Designing a nanobody against a Bacillaceae site-specific integrase

Target, the integrase: MLLSEALENYQSDKMLEGYSLQTLKAYTVQYNLLVKHFPQEVKLEEIEHRDLKAYLVKDSERLKPASLGYRIHFVKSLFKWANDEGFIKNNPARKPKEPKTSIRI

Starting nanobody binder, numbered sequentially like the target: QVQLQESGGGLVQAGGSLRLSCAASGTIFRNAPMGWYRQAPGKEREFVATILGLSITFYADSVKGRFTISRDNAKNTVYLQMNSLKPEDTAVYYCAVEGGVSLDSDDEEDYWGQGTQVTVSS

Backbone model:
């Protein structure tokens, strides 16, 4: 699934979950900003953690903390949705957990 | 910059139909949230309809089932089909782009048209 194809499916699901018009409108704006960052047709599965971090860092100094937090929340919500629906195998908006190493003696 | 041009307003008899059009010109990113608001004399401006993306639509309760919003992204144009018009629908109708993302920057802004008069006679 292309990133540019995800909005309708994502928003239809969120509308059925009872999300308000104001929330869905704000998500459309956040989605458009994300798609604009990737100027060529990119698949959701091709987007990696470092790509999302670069996107979020790009405006981090100019945005108020609440505005940046909202953008982070949307990115996390979109990719969690994509992973839960099976469009991607790994959620790039989550950091991998570090392996636990224990020495017993 | 972005400019919105409404057309299609006019005088119509109750029960009649009108189709409003709003063309957005300028450098906004596609799929911007677009919608219609209206203001009757002596009243506050009220929400009528909005479209998100291609097909996700919302309507005020007072127009649901009578009005249909749609868009043509190739033309950056939104339409409002108004059927079964009532005298209470008489107002100036404003087109809006709410959170238009600029092609030249990451700025987002709201844009409003000048409005078009719709008058429904009894």
């Amino acid at each position: 699934m292309l990133l540019s194809e995800a909005l309708e499916n994502y928003q239809s699901d969120k509308m059925l979950e009872g999300y308000s018009l104001q929330t869905l409108k704000a998500y459309t704006v956040q989605y458009n900003l994300l798609v604009k960052h990737f100027p060529q047709e990119v698949k959701l599965e091709e987007i990696e953690h470092r790509d999302l971090k670069a996107y979020l860092v790009k405006d981090s100094e100019r945005l108020k903390p609440a505005s940046l937090g909202y953008r982070i929340h949307f990115v996390k919500s979109l990719f969690k949705w994509a992973n839960d629906e099976g469009f991607i195998k790994n959620n790039p908006a989550r950091k991998p957990k570090e392996p636990k190493t224990s020495i017993r003696i | 910059q972005v400019q919105l041009q409404e057309s299609g307003g006019g005088l119509v008899q109750a029960g009649g139909s009108l189709r409003l059009s709003c063309a957005a010109s300028g450098t906004i990113f596609r799929n911007a949230p677009m919608g219609w608001y209206r203001q009757a004399p002596g009243k506050e401006r009220e929400f009528v309809a909005t479209i998100l993306g291609l097909s996700i639509t919302f309507y005020a309760d007072s127009v649901k089932g009578r009005f249909t919003i749609s868009r043509d992204n190739a033309k950056n144009t939104v339409y409002l089909q108004m059927n079964s018009l009532k005298p209470e629908d008489t107002a100036v109708y404003y087109c809006a782009v709410e959170g238009g993302v600029s092609l030249d920057s990451d700025d987002e802004e709201d844009y409003w048209g000048q409005g078009t008069q719709v008058t429904v006679s009894s």

Every structure and change in binding described here is computed, not measured.

1. Problem: Could you say whether, after P to I at position 33 and S to D at position 105, the binder is predicted to attach better? Solution: No, it is predicted to attach less well. In the binder's CDR1, P33 rests against target K25, T28 and V29, whereas I33 misses V29. In CDR3, D105 loses the backbone hydrogen bond that S105 makes to target K36. Either loss could matter, and the starting design remains the baseline.

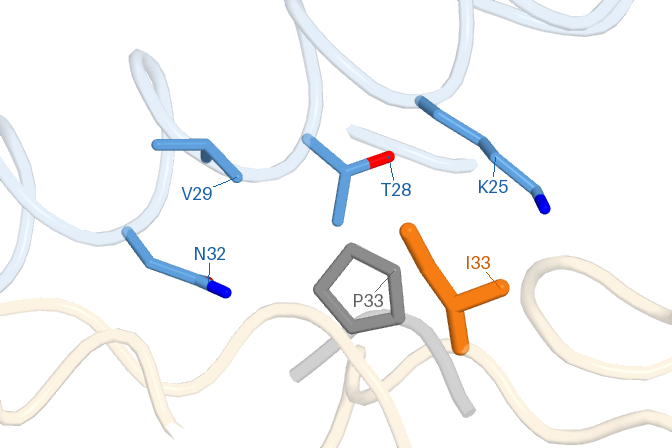
P to I at position 33 beside target K25, T28, V29 and N32, with the old side chain gray, the new one orange and target residues blue. Only one of the repeated predictions is pictured each time, with dashes for its possible hydrogen bonds; some don't hold up in repeat predictions, and the text doesn't count them.

2. Problem: Do F to Y at position 58 and E to P at position 108 improve predicted affinity? Solution: No, predicted affinity is steady. The CDR2 ring at 58 keeps target M15 and L21 but loses L24, while CDR3's P108 adds target L33 to its contact with V29. These nonpolar gains and losses may cancel. Neither substitution is kept.

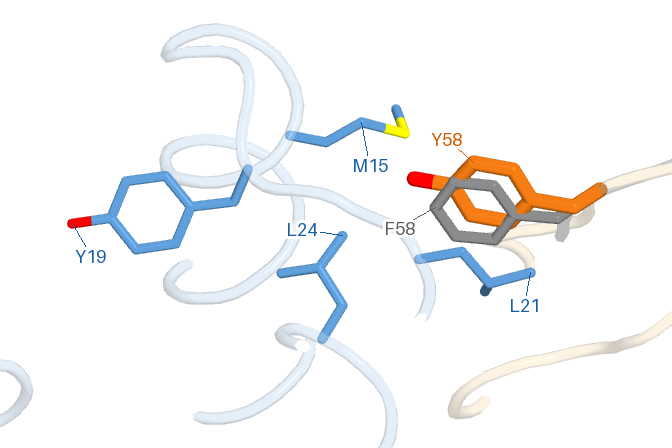
F to Y at position 58, with target M15, Y19, L21 and L24.

3. Problem: Is a colleague right that Y in place of P at position 33 should bind more poorly than the baseline? Solution: No, it is predicted to bind more strongly. Y33 gives up target T28 and V29, keeps K25, reaches L21 and L24, and hydrogen-bonds to Q11. Tyrosine seems to suit this helical surface, offering a ring to the leucines and a hydroxyl to the glutamine. This candidate becomes the baseline.

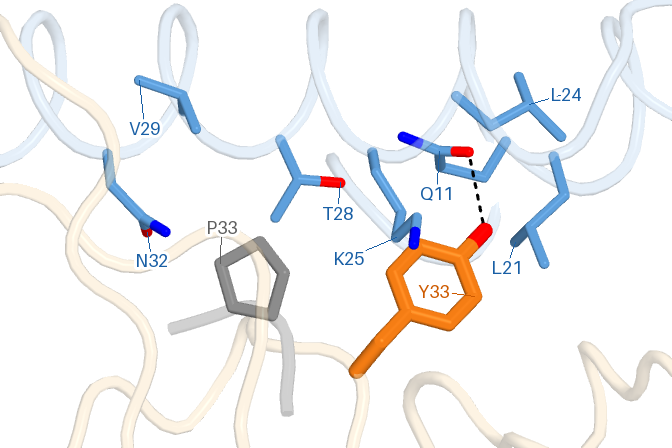
P to Y at position 33, with target Q11, L21, L24, K25, T28, V29 and N32.

4. Problem: Do M to T at position 34 and S to N at position 55 help or hurt? Solution: They hurt predicted binding badly. In CDR2, N55 loses the hydrogen bonding of S55 to target E8, and binder Y33 slips off target L21. Position 34 has no lasting target contact either way, but usually faces a nanobody's core, so threonine might unsettle CDR1. Neither substitution is isolated, and both are dropped.

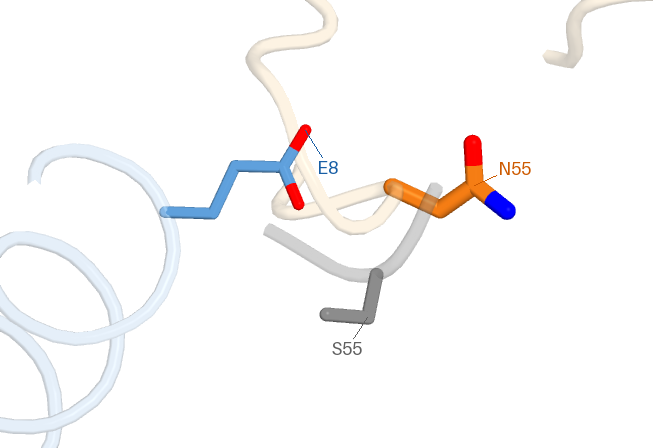
S to N at position 55, with target E8.

5. Problem: Does the candidate with N to S at position 31 and S to Y at position 55 show enhanced predicted affinity? Solution: No, it is comparable in the model. CDR1's S31 loses target L7 but retains Y31 and the backbone hydrogen bond to N32. Binder Y55 only grazes target E8, which suggests that hydrogen bonding there is dispensable. The baseline stands.

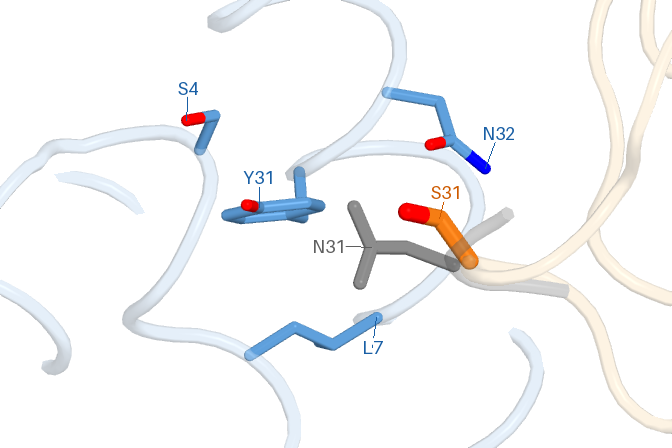
N to S at position 31, with target S4, L7, Y31 and N32.

6. Problem: After Y to I at position 33, is the binder expected to attach better? Solution: No, it is predicted to attach far less well. I33 lies against target K25 and T28, without reaching L21 or L24, and has no hydroxyl for Q11. A greasy side chain alone appears insufficient here, so Y33 stays.

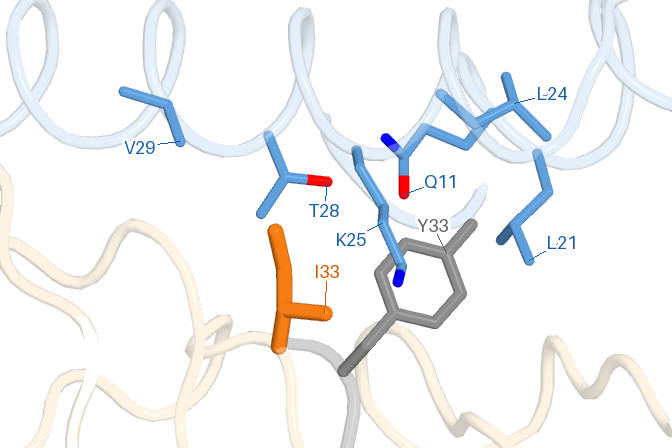
Y to I at position 33, with target Q11, L21, L24, K25, T28 and V29.

7. Problem: Can you tell whether S to A at position 55 and T to S at position 57 improve computed affinity? Solution: No, computed affinity holds steady. A55 has no lasting contact with target E8, and CDR2 position 57 just brushes target M15 with either residue. The serine hydroxyl at 55 again looks expendable. The baseline is unchanged.

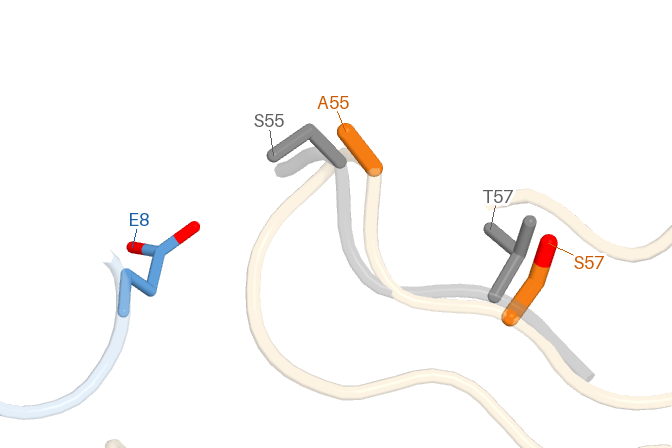
S to A at position 55 and T to S at position 57, with target E8.

8. Problem: Is it true that Y to R at position 33 with V to I at position 101 weakens predicted binding? Solution: Yes, greatly, and the model cannot place this candidate reliably. In the baseline, Y33 lies against target L21, L24 and K25, while CDR3's V101 meets target V29, N32 and L33. Arginine might be repelled by K25, or isoleucine might crowd its site. Both are discarded.

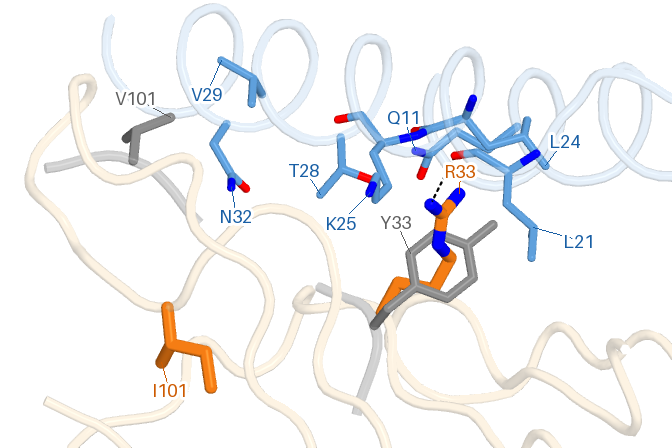
Y to R at position 33 and V to I at position 101, with target Q11, L21, L24, K25, T28, V29 and N32.

9. Problem: Do N to G at position 31 and E to Y at position 98 help or hurt? Solution: They hurt predicted binding severely, leaving no trustworthy complex. Glycine removes the side chain lying against target L7 and Y31, and tyrosine removes the charge behind the salt bridge from CDR3's E98 to target K25. This candidate cannot separate the effects, and is dropped.

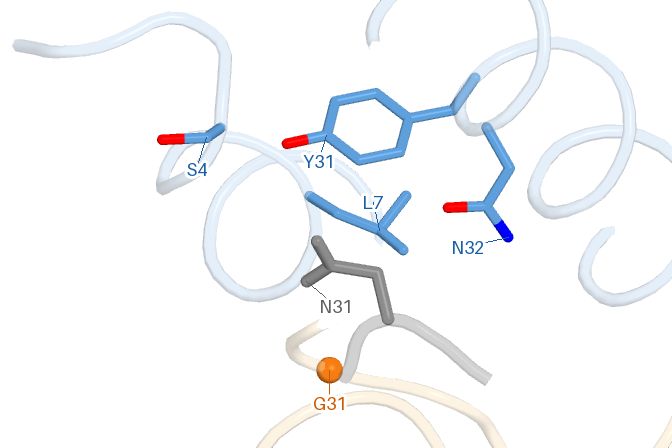
N to G at position 31, laid onto the earlier design's pose, with target S4, L7, Y31 and N32.

10. Problem: Is predicted affinity enhanced by I to M at position 56 and E to K at position 98? Solution: No, it is sharply diminished, and the modelled placement is uncertain. In the baseline, CDR2's I56 nestles against target E8, Q11 and S12. Flexible methionine may fit worse, and K98 would bring a like charge toward target K25. Either could contribute, and neither is kept.

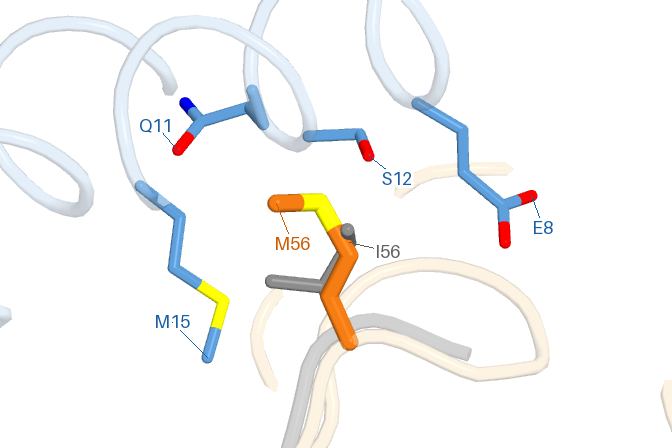
I to M at position 56, laid onto the earlier design's pose, with target E8, Q11, S12 and M15.

11. Problem: Would you say that after Y to K at position 33 the modelled binder attaches better? Solution: No, it is predicted to attach much less well, with no dependable arrangement. Lysine offers no ring to target L21 and L24 and puts positive charge near K25. Since uncharged isoleucine also fares badly, losing tyrosine's fit may be explanation enough. Y33 stays.

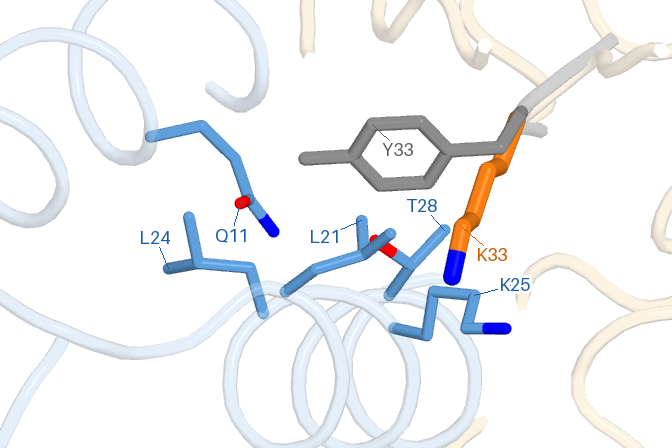
Y to K at position 33, laid onto the earlier design's pose, with target Q11, L21, L24, K25 and T28.

12. Problem: Does E to Y at position 98, on its own, improve predicted affinity? Solution: No, predicted affinity drops steeply, and no convincing complex emerges. This substitution could thus account for candidate 9 by itself. Both replacements tried at 98 remove the negative charge, pointing to the salt bridge with target K25 as an anchor, though poor fit could also contribute. E98 stays.

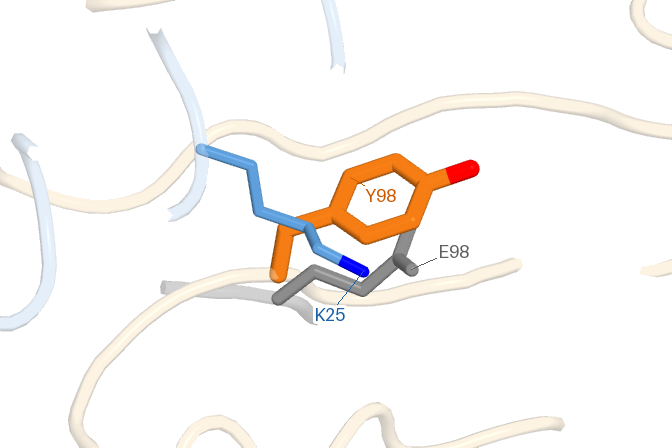
E to Y at position 98, with target K25.

13. Problem: Does S to T at position 105 weaken modelled binding, as a colleague thinks? Solution: No, predicted binding is comparable. In this baseline S105 only skims target R62, while T105 makes a backbone hydrogen bond to target K36. Serine makes that bond in the starting design too, so it probably owes little to threonine. S105 is retained.

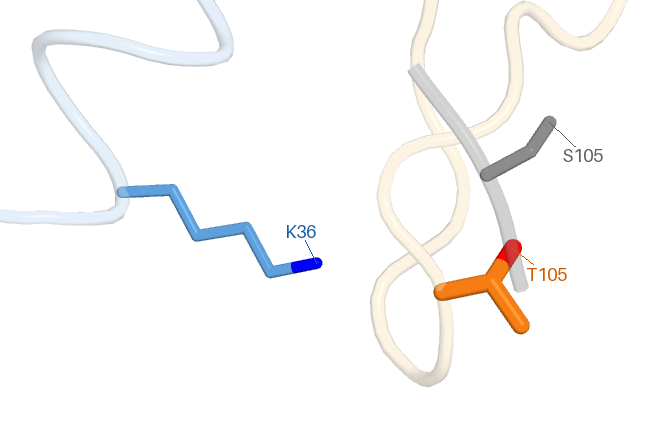
S to T at position 105, with the old binder laid onto the new pose and target K36 drawn.

14. Problem: Do Y to H at position 33 and D to G at position 106 help or hurt? Solution: They hurt greatly in the prediction, and the binder's position becomes doubtful. Histidine is shorter and more polar than tyrosine, and may not span target Q11 and the leucines. Glycine removes CDR3's salt bridge from D106 to target R62, though also a like charge near target D59. The cause stays unresolved, and both are dropped.

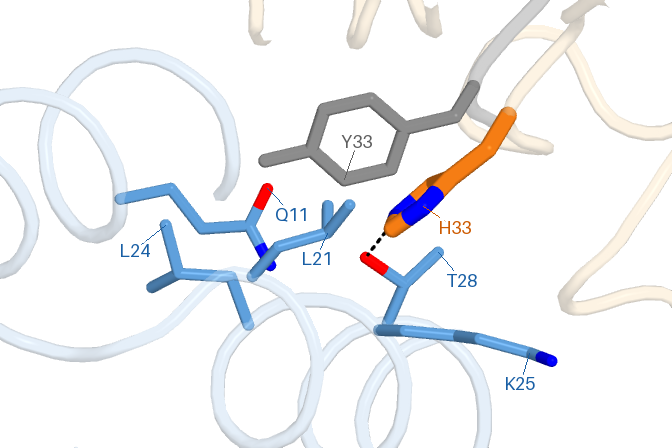
Y to H at position 33, with target Q11, L21, L24, K25 and T28.

15. Problem: Does S to L at position 55 enhance predicted affinity over the baseline? Solution: No, it comes out comparable. L55 keeps the backbone hydrogen bond to target E8 and loses the side-chain one. Such tolerance at 55 casts suspicion on position 34 in candidate 4, without proving it responsible. The baseline holds.

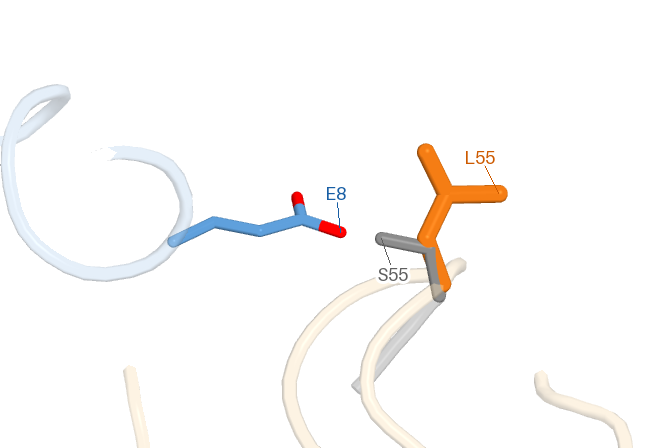
S to L at position 55, with target E8.

16. Problem: After F to M at position 29 and L to E at position 103, should the binder attach better? Solution: Yes, it is predicted to attach better. CDR1's M29 gives up the contact of F29 with target N32. In CDR3, L103 has no lasting target contact, but E103 hydrogen-bonds through its backbone to target K36. Negative charge may suit that lysine's surroundings, though neither substitution is tested alone. Both enter the baseline.

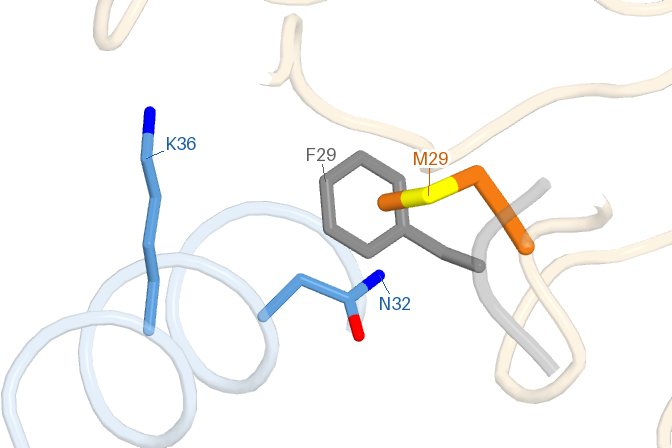
F to M at position 29, with target N32 and K36.

17. Problem: Could you tell whether G to L at position 53 improves modelled affinity? Solution: No, modelled affinity falls sharply. CDR2's G53 scarcely meets target E8, whereas L53 presses against L7 and E8. Meanwhile binder Y33 loses target L21 and its hydrogen bond to Q11. The added bulk seems to dislodge more valuable contacts, so G53 stays.

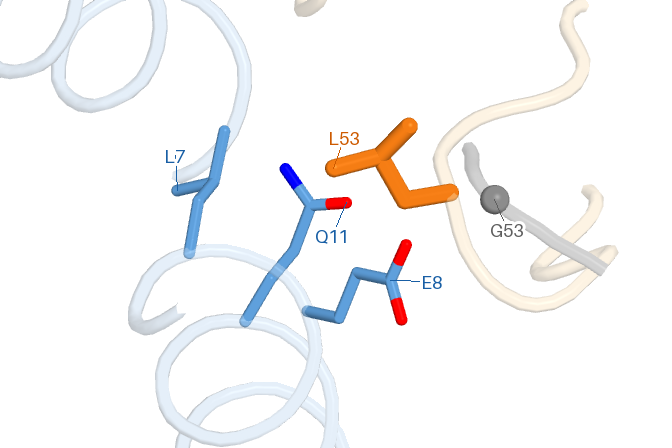
G to L at position 53, with target L7, E8 and Q11.

18. Problem: Is a colleague right to expect poorer binding from G to L at position 100 with E to P at position 108? Solution: No, predicted binding is stronger. Position 100 still only brushes target V29 and N32, position 108 still rests on V29, and binder N31 gains a hydrogen bond to the backbone of target S4. These contacts do not clearly explain the gain, although both substitutions could stiffen CDR3. Both are kept.

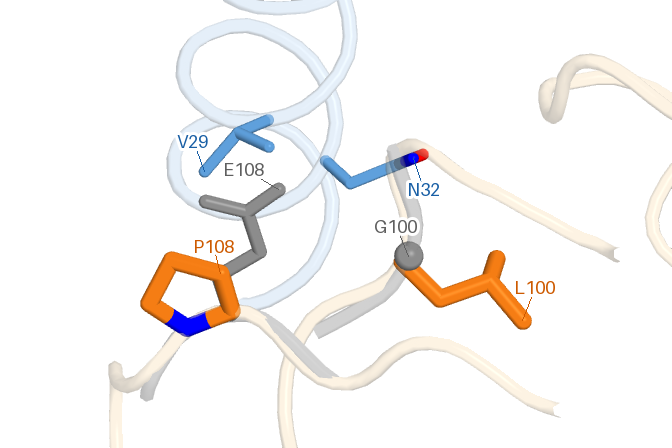
G to L at position 100 and E to P at position 108, with target V29 and N32.

Candidate 18 is the best overall, with a confidently modelled interface and far better predicted binding than the start. It carries M29, Y33, L100, E103 and P108.

Final binder: QVQLQESGGGLVQAGGSLRLSCAASGTIMRNAYMGWYRQAPGKEREFVATILGLSITFYADSVKGRFTISRDNAKNTVYLQMNSLKPEDTAVYYCAVEGLVSEDSDDPEDYWGQGTQVTVSS

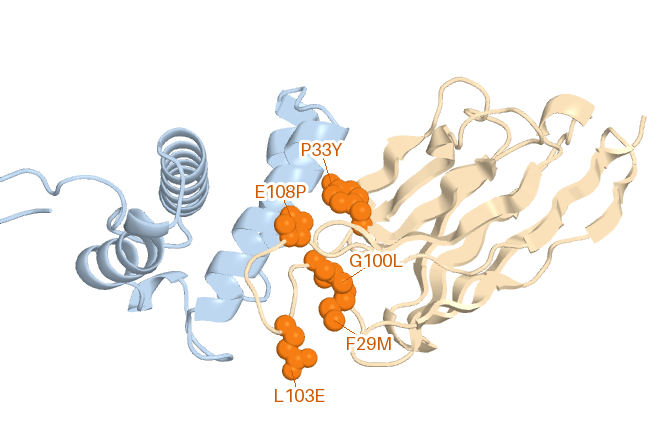
The whole final complex, with the target pale blue, the binder pale orange and side chains that differ from the start as orange spheres.

What does this target want? The predictions favor tyrosine at binder position 33, bridging target Q11 and the L21, L24 and K25 surface, and glutamate at 98, paired with target K25. Around these, the binder's nonpolar F47, L52, I56, F58 and V101 cover the target's helices, while N31 holds target N32. CDR3 meets target K36 through backbone hydrogen bonds, and binder D106 forms salt bridges with target K36 and R62. These surrounding contacts are not tested singly.

The predictions also favor glycine at binder position 53, along with M29 plus E103 and L100 plus P108, each supported only as a pair. Position 55 accepts alanine, leucine or tyrosine, and 105 accepts threonine, without predicted gain. They argue against isoleucine or positive charge at 33, removing the acid at 98, and adding bulk at 53, where new contacts come at the expense of those made by Y33.